HTH HARE-type domain-containing protein (Bacteroidota): antibody Fv mutation notes

Target sequence: MLNKLTLHEAIIEVLESKPGKKATTQEIASEINSKKLYIRKDKQQLPAYQVMMRTKLAKGRYHHLFDFMEPDIVKLKNIYTLK
Starting Fv (H: heavy chain, L: light chain, each numbered sequentially from its first residue): VH: QVQLVQSGAEVKKPGSSVKVSCKASGGSLDDYEYGWVRQAPGQGLEWVGSVYFGNGYTNYARKFQGRVTITADKSSNIAYMELTSLRFEDTAVYYCARDSDELLKISNNEDYLAMDVWGQGTTVTVSS VL: QSALTQPPSASGSPGQSVTISCTGTYNNIGYSDYVSWYQQHAGKVPKLMIFEVSKRPSGVPDRFSGSKSGNTASLTVSGLQAEDEADYYCSSVDVKGTTLVFGGGTKLTVL

The predicted pose of the binder on its target:
């Protein structure tokens, strides 16, 4: 079943409501799960490490959207927040 | 089916450089990460690094940071791995590899490289 | 030294089961489910047998199974066949190094 949001879109939605537009990967995953913004194919809870993979690693595909601050903080980039 | 065909065997002297190529054919190439794995004689598999064809993003194993450069040429569908300041310990078979679309259909995460498509390997021998 | 520890060898008779372990740390095996297993026959390129701890690519028989507990992943080969004789390598994402890491390999012998 297809989600209405991609994982990176769900992460954006969470971060847009946060002070400084940043949060930990655990906080992001928890909110995505509680609000059901993105549901895995196997219907299990989204773990924090998948947020980290999409934002930090992901073949660099999403580095234009996110800054990663070690060890686990994701921040939405300023260019996206101006849209 | 995507196929990965690598350049031929190389014999190099210590202190020199080698550039191994990996040509992808038989599908779209832009949305894929290409990994490089080496295997010294009688030894195990060792991660070298990767490149994403879409934007050229690279990720290098710490051991190779500063000596390796991995690039992608989208116009020719070729990934390259260049290793500099060669040592005898760099003698190995160097593989390129990537995931397939079939693998991605059953994965819960598209961001992790599981390598089910492999090149034939390129033997690099460092000898004086 | 390999980042992930595997026994150097394992063996079993045809029809038996064997389990190969892969021990890492909380920064790799213990951190995520991004764990894979590769089979390599002598002189051949590696073949992906298991990914995401326990998933099988198409064409891999269901007698190959994977699991993990804590910092240790396991590959179990049931109903051993002669063609299962090969080297087996585990692999994981390592978040400290932001790369993939491999185990040292296990030579599986079918007796």
């Amino acid at each position: 079943m297809l989600n209405k949001l991609t994982l990176h879109e769900a992460i954006i939605e969470v971060l847009e409501s946060k002070p400084g537009k940043k949060a930990t990967t655990q906080e992001i995953a928890s909110e995505i799960n509680s609000k059901k913004l993105y549901i895995r194919k196997d219907k299990q809870q989204l773990p924090a490490y998948q947020v980290m993979m999409r934002t930090k690693l992901a073949k660099g595909r999403y580095h234009h959207l996110f800054d990663f601050m070690e060890p686990d903080i994701v921040k939405l980039k300023n260019i996206y927040t101006l849209k | 089916q995507v196929q990965l065909v690598q350049s031929g065997a190389e014999v190099k002297k210590p202190g020199s450089s080698v550039k191994v190529s990996c040509k992808a054919s038989g599908g779209s190439l832009d949305d894929y990460e290409y990994g490089w794995v080496r295997q010294a004689p009688g030894q195990g598999l060792e991660w070298v690094g990767s490149v994403y064809f879409g934007n050229g993003y690279t990720n290098y194993a710490r051991k190779f940071q500063g000596r390796v450069t991995i690039t992608a040429d989208k116009s020719s569908n070729i990934a390259y791995m260049e290793l500099t300041s060669l040592r005898f310990e760099d003698t190995a078979v160097y593989y390129c590899a990537r995931d397939s679309d079939e693998l991605l259909k059953i994965s819960n995460n598209e961001d992790y490289l599981a390598m089910d498509v492999w090149g034939q390997g390129t033997t690099v021998t460092v000898s004086s | 030294q390999s980042a992930l520890t595997q026994p150097p060898s394992a063996s079993g008779s045809p029809g038996q089961s064997v389990t190969i372990s892969c021990t890492g740390t909380y920064n790799n095996i213990g951190y995520s489910d991004y764990v894979s297993w590769y089979q390599q026959h002598a002189g051949k390129v590696p073949k992906l047998m298991i990914f995401e701890v326990s998933k099988r690519p198409s064409g891999v028989p269901d007698r190959f199974s994977g699991s993990k507990s804590g910092n240790t992943a396991s590959l179990t080969v049931s109903g051993l066949q002669a063609e299962d004789e090969a080297d087996y390598y585990c692999s994981s994402v390592d978040v400290k190094g932001t790369t993939l890491v491999f185990g040292g390999g296990t030579k599986l012998t079918v007796l």

All structures and binding effects described here were computed, not measured in an experiment.

1. The first mutant carried H:Ala114 to Ile (CDR-H3) and L:Gly97 to Glu (CDR-L3). In the template, meaning the best design so far and here the starting Fv, neither residue steadily touched the target. Computationally, the binder carrying both mutations bound favorably compared with the template, and it became the new template. Neither new side chain gained a steady contact. Nearby, H:Asn55 hydrogen-bonded to the backbone of target Lys59 and L:Thr98 met target Leu57, while H:Asp31 and H:Tyr52 lost their polar links to target Arg61. These mixed shifts don't clearly explain the gain, and the two mutations were not separated.

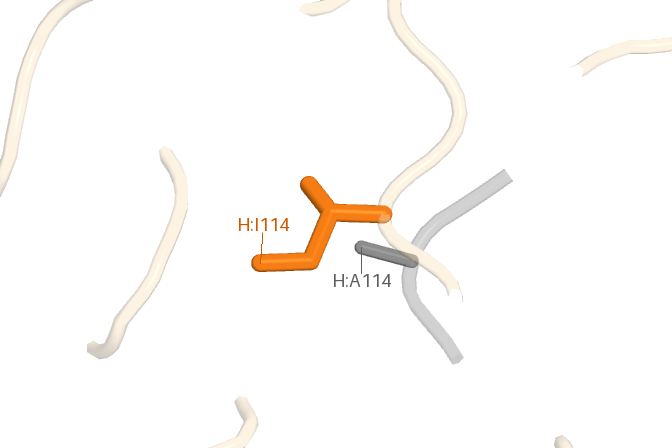
Close-up of H:Ala114 to Ile, with the old side chain gray and the new one orange; no target residue, which would be blue, is close enough to be drawn. In every panel, a dashed line is a polar contact in that particular model; only those that persist from model to model count as bonds in the text.

2. This mutant changed H:Tyr112 to Glu in CDR-H3. The tyrosine had rested against target Leu57. The binder with Glu112 was predicted to match the template, which stayed in place. Glu112 still lay against Leu57 and also reached target Met53, so the aromatic ring was probably not essential here.

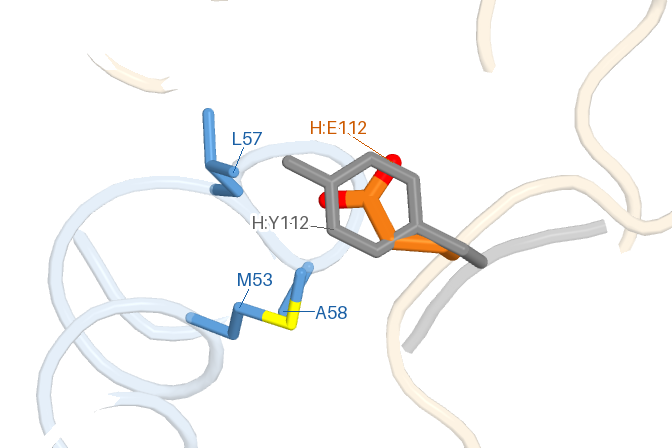
Close-up of H:Tyr112 to Glu near target Met53, Leu57 and Ala58.

3. Here L:Ser32 in CDR-L1, a small residue sitting against target Tyr49, was changed to Arg. The Ser32 to Arg variant was predicted to show far weaker binding than the template, which was kept. The model could not place this binder with confidence, so its contacts can't be described. A likely reason is that a long, charged side chain did not suit a spot that serine had filled.

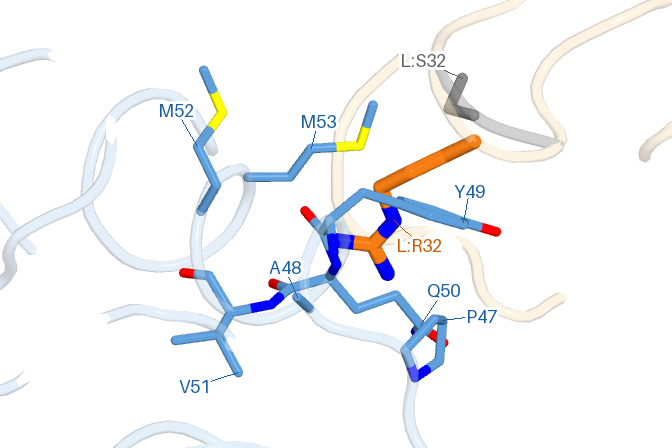
L:Ser32 to Arg, laid onto the earlier design's pose, near target Tyr49, Met52 and Met53.

4. The next mutant changed H:Glu110 to Ser in CDR-H3. Glu110 had formed a salt bridge with target Arg54 and a backbone hydrogen bond to target Lys59. Per the model, the mutation probably left recognition of the target intact, and the template did not change. Ser110 kept the backbone bond but lost the salt bridge. H:Asp111 also paired with Arg54 in the template, which may be why the loss cost little.

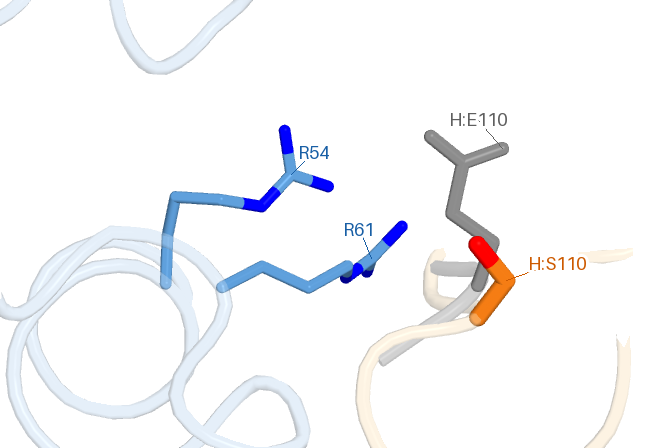
Close-up of H:Glu110 to Ser near target Arg54 and Arg61.

5. H:Asp111 to Glu altered that neighboring acid in CDR-H3. Asp111 had bridged target Arg54 and Arg61 and lain against Arg54 and Ala58. Computationally, the binder carrying Glu111 bound unfavorably compared with the template, which was retained. Glu111 kept the Arg54 bridge and added contacts with target Met53 and Lys59, but lost the bridge to Arg61. H:Tyr52 and H:Asn55 also lost their contacts with Lys59. The charge was unchanged, so the longer side chain probably disturbed the local fit.

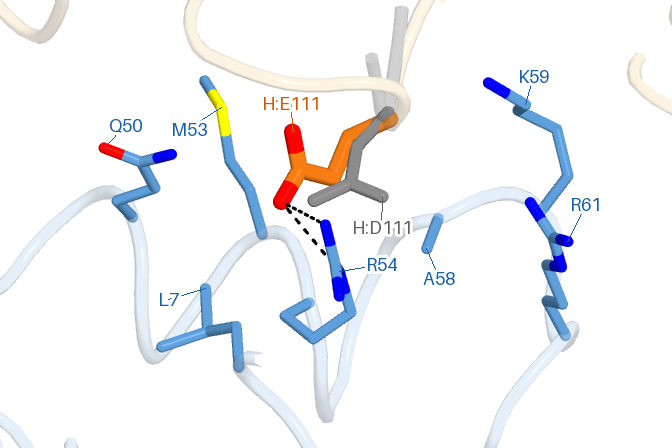
Close-up of H:Asp111 to Glu near target Met53, Arg54, Ala58, Lys59 and Arg61.

6. This mutant paired H:Asn108 to Asp (CDR-H3) with L:Tyr31 to Arg (CDR-L1). Asn108 had touched target Arg40 and Asp42 and hydrogen-bonded around Lys41, Asp42 and Gln50; Tyr31 had covered target Tyr49 and Met52. The binder with both mutations was predicted to outbind the template and replaced it. Asp108 lay against Arg40 and Lys41, whose positive charges may have offset its closeness to the like-charged Asp42. Arg31 kept only Met52. The pair was not separated, so neither mutation can be credited.

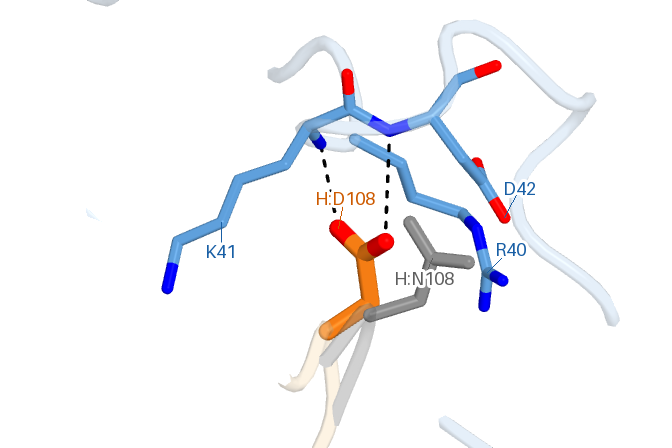
Close-up of H:Asn108 to Asp near target Arg40, Lys41 and Asp42.

7. Two light-chain mutations came together: L:Ser32 to Lys, again at the Tyr49 contact, and L:Val95 to Leu in CDR-L3. Val95 had packed against target Met52 and Met53 and made a backbone hydrogen bond to Lys56. The model predicted far weaker binding for the double variant than for the template, which remained. Again no reliable pose emerged. Lys32, like the earlier Arg32, put a long positive side chain in serine's place and is the likelier cause, though Leu95 was not tested alone.

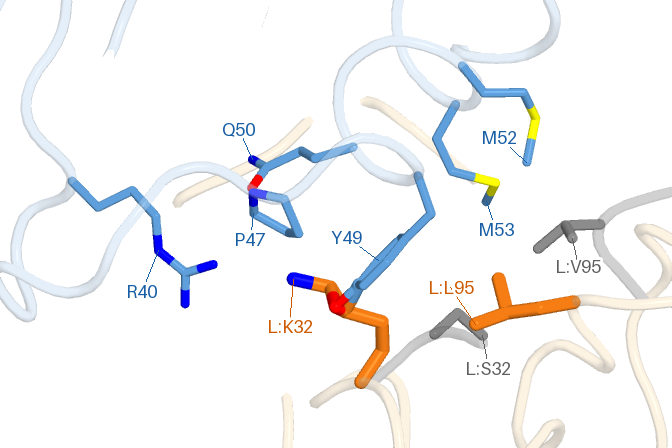
Close-up of L:Val95 to Leu and L:Ser32 to Lys near target Tyr49, Met52 and Met53.

8. L:Arg31, which lay against target Met52, was changed to Gly. Per the model, this probably left recognition of the target intact, and the template kept Arg31. Gly31 made only a marginal contact with target Tyr49. The arginine side chain therefore seemed to contribute little.

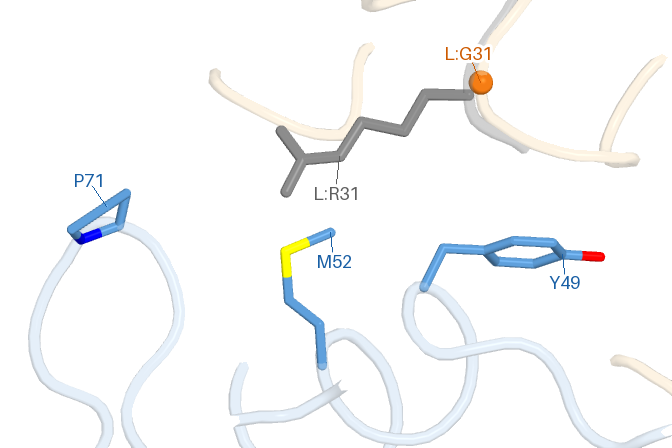
Close-up of L:Arg31 to Gly near target Tyr49, Met52 and Pro71.

9. This CDR-L1 mutant combined L:Ser32 to Arg with L:Asp33 to Thr. Ser32 touched target Tyr49, and Asp33 made a backbone hydrogen bond to the same residue. Computationally, the binder carrying both bound far less favorably than the template, which stood. The pose was once more too uncertain to read. Arg32 alone had given the same result, so the effect of Thr33 can't be judged.

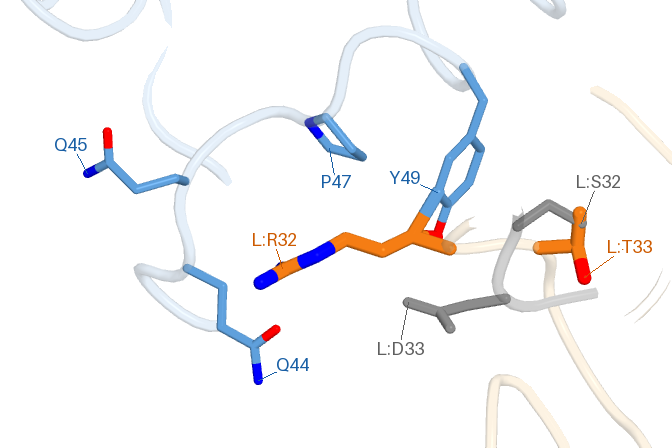
Close-up of L:Ser32 to Arg and L:Asp33 to Thr near target Gln44, Gln45, Pro47 and Tyr49.

10. The heavy chain took H:Tyr52 to Lys (CDR-H2) and H:Leu104 to Met (CDR-H3). Tyr52 had packed on target Lys59 and Arg61, and Leu104 had made a backbone hydrogen bond to Lys41. The binder with both was predicted to underperform the template, which was kept. Lys52 still met Lys59 but now sat near the like-charged Arg61, a plausible source of repulsion. Met104 lost its backbone bond, so its share is unknown. New polar contacts from H:Asp99 and L:Asp33 did not compensate.

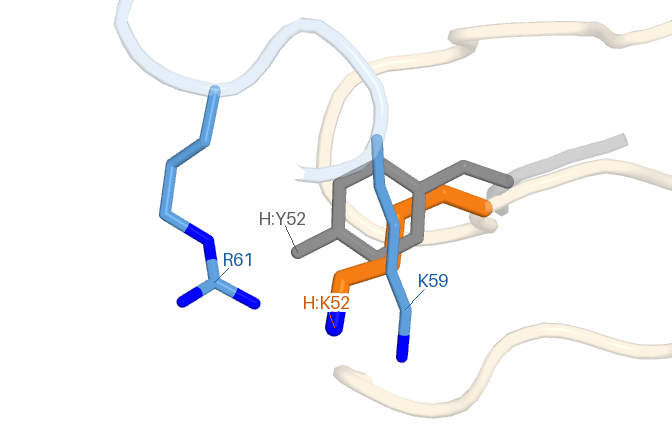
Close-up of H:Tyr52 to Lys near target Lys59 and Arg61.

11. L:Val95 to Phe was made alone. Val95 had packed on target Met52 and Met53, with its backbone bonded to Lys56. The Phe95 variant was predicted to show stronger binding than the template, and it became the new one. Phe95 kept all of these contacts and added target Leu57, while some heavy-chain contacts with Lys41 and Asp42 disappeared. The larger nonpolar ring probably covered this greasy patch better.

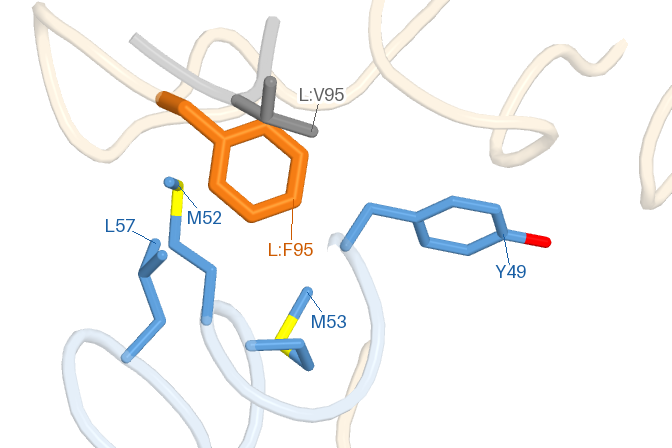
Close-up of L:Val95 to Phe near target Tyr49, Met52, Met53 and Leu57.

12. Next came H:Asn55 to Phe (CDR-H2) with L:Phe95 to Leu. Asn55 had hydrogen-bonded to the backbone of target Lys59; Phe95 had covered Met52, Met53 and Leu57. Per the model, the pair probably impaired recognition of the target, and the template was unchanged. Phe55 met Gly60 and Arg61 but gave up the hydrogen bond. Leu95 touched Tyr49 and both methionines but lost Leu57 and the backbone bond to Lys56. Either loss could have contributed.

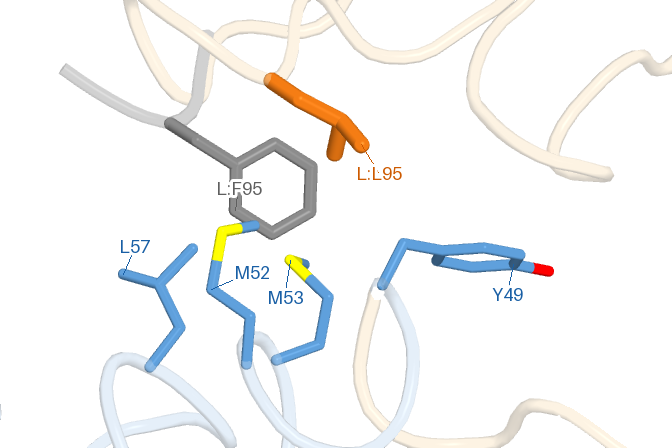
Close-up of L:Phe95 to Leu near target Tyr49, Met52, Met53 and Leu57.

13. L:Tyr34 to Arg changed a CDR-L1 aromatic that packed on target Tyr49 and Met53. Computationally, the binder carrying Arg34 bound unfavorably compared with the template, which stayed. Arg34 still touched both residues and gained a hydrogen bond to Tyr49. However, H:Glu110 lost its salt bridge with Arg54, and L:Val93 lost Met53. A charged group was probably a poorer partner than an aromatic ring beside Met53.

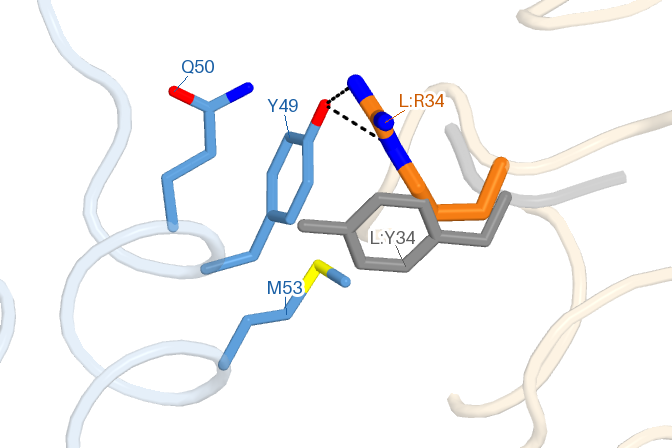
Close-up of L:Tyr34 to Arg near target Tyr49, Gln50 and Met53.

14. This mutant joined H:Tyr112 to Arg with L:Arg31 to Phe. Tyr112 had packed on target Met53, and Arg31 on Met52. The binder with both was predicted to outbind the template and took its place. Arg112 made only marginal contact with Met53 and Lys59, whereas Phe31 covered Tyr49 and Met52. Phe31's nonpolar ring plausibly helped, but the two mutations were never separated.

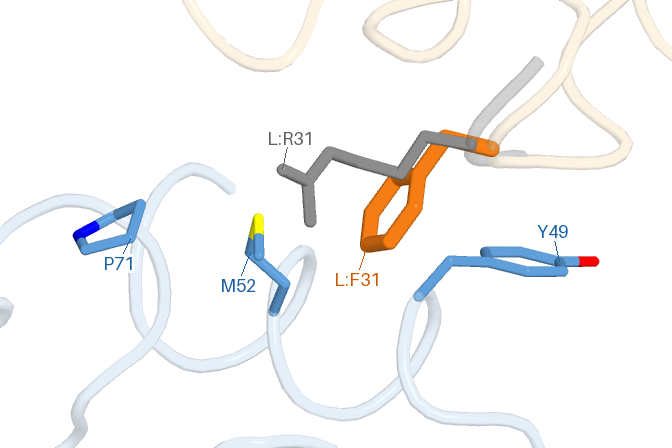
Close-up of L:Arg31 to Phe near target Tyr49, Met52 and Pro71.

15. H:Leu113 to Phe altered a CDR-H3 residue that had only grazed target Met53. The Phe113 variant was predicted to show binding on par with the template, which was kept. Phe113 packed on Leu57, H:Asp31 regained a salt bridge with Arg61, and L:Val93 regained Met53. The contacts don't explain why these additions brought no predicted gain.

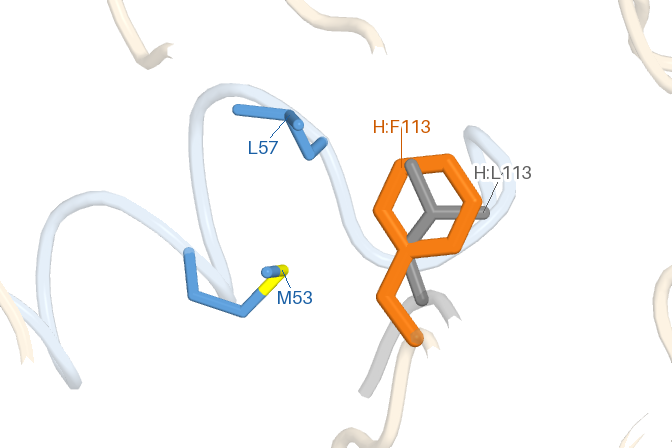
Close-up of H:Leu113 to Phe near target Met53 and Leu57.

The overall best was therefore the mutant from paragraph 14, predicted to bind far better than the starting Fv. It carried H:Asn108 to Asp, H:Tyr112 to Arg, H:Ala114 to Ile, L:Tyr31 to Phe, L:Val95 to Phe and L:Gly97 to Glu.

Final Fv: VH: QVQLVQSGAEVKKPGSSVKVSCKASGGSLDDYEYGWVRQAPGQGLEWVGSVYFGNGYTNYARKFQGRVTITADKSSNIAYMELTSLRFEDTAVYYCARDSDELLKISDNEDRLIMDVWGQGTTVTVSS VL: QSALTQPPSASGSPGQSVTISCTGTYNNIGFSDYVSWYQQHAGKVPKLMIFEVSKRPSGVPDRFSGSKSGNTASLTVSGLQAEDEADYYCSSVDFKETTLVFGGGTKLTVL

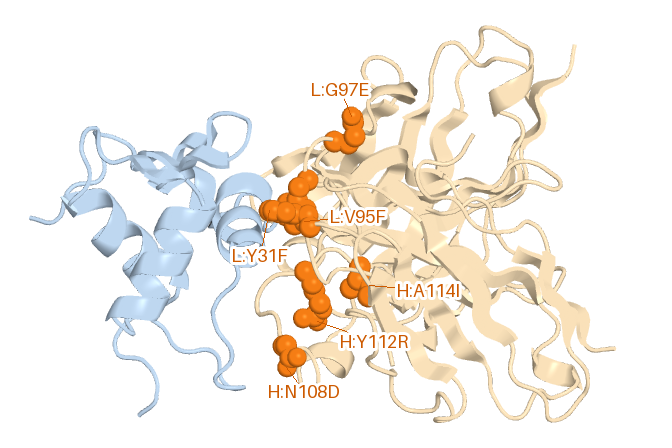
The whole final complex, with the target pale blue, the binder pale orange and the side chains that differ from the start shown as orange spheres.

What this target wants from a binder

The predictions favor a nonpolar, largely aromatic light-chain surface over target Tyr49, Met52, Met53 and Leu57. Phe at L:95 has the clearest support, having been tested alone. Tyr at L:34 was preferred to Arg. Position L:31 was tolerant, and Phe there is promising but unproven on its own. L:32 should stay small: Arg alone was predicted to be severely harmful, and the mutants with Lys32 or a second Arg32 agreed.

On the heavy chain, the predictions favor acids facing the target's basic residues. Asp at H:111, opposite Arg54, was preferred to the longer Glu, while H:Glu110 could be replaced by Ser at little predicted cost. Tyr at H:52 suits Lys59 and Arg61, and Lys there is best avoided, though it was tested only alongside another mutation. The same doubt applies to keeping Asn at H:55 and to the predicted gain seen with Asp at H:108. H:112 accepted Glu and, in a favorable pair, Arg, so it seems not to need an aromatic residue.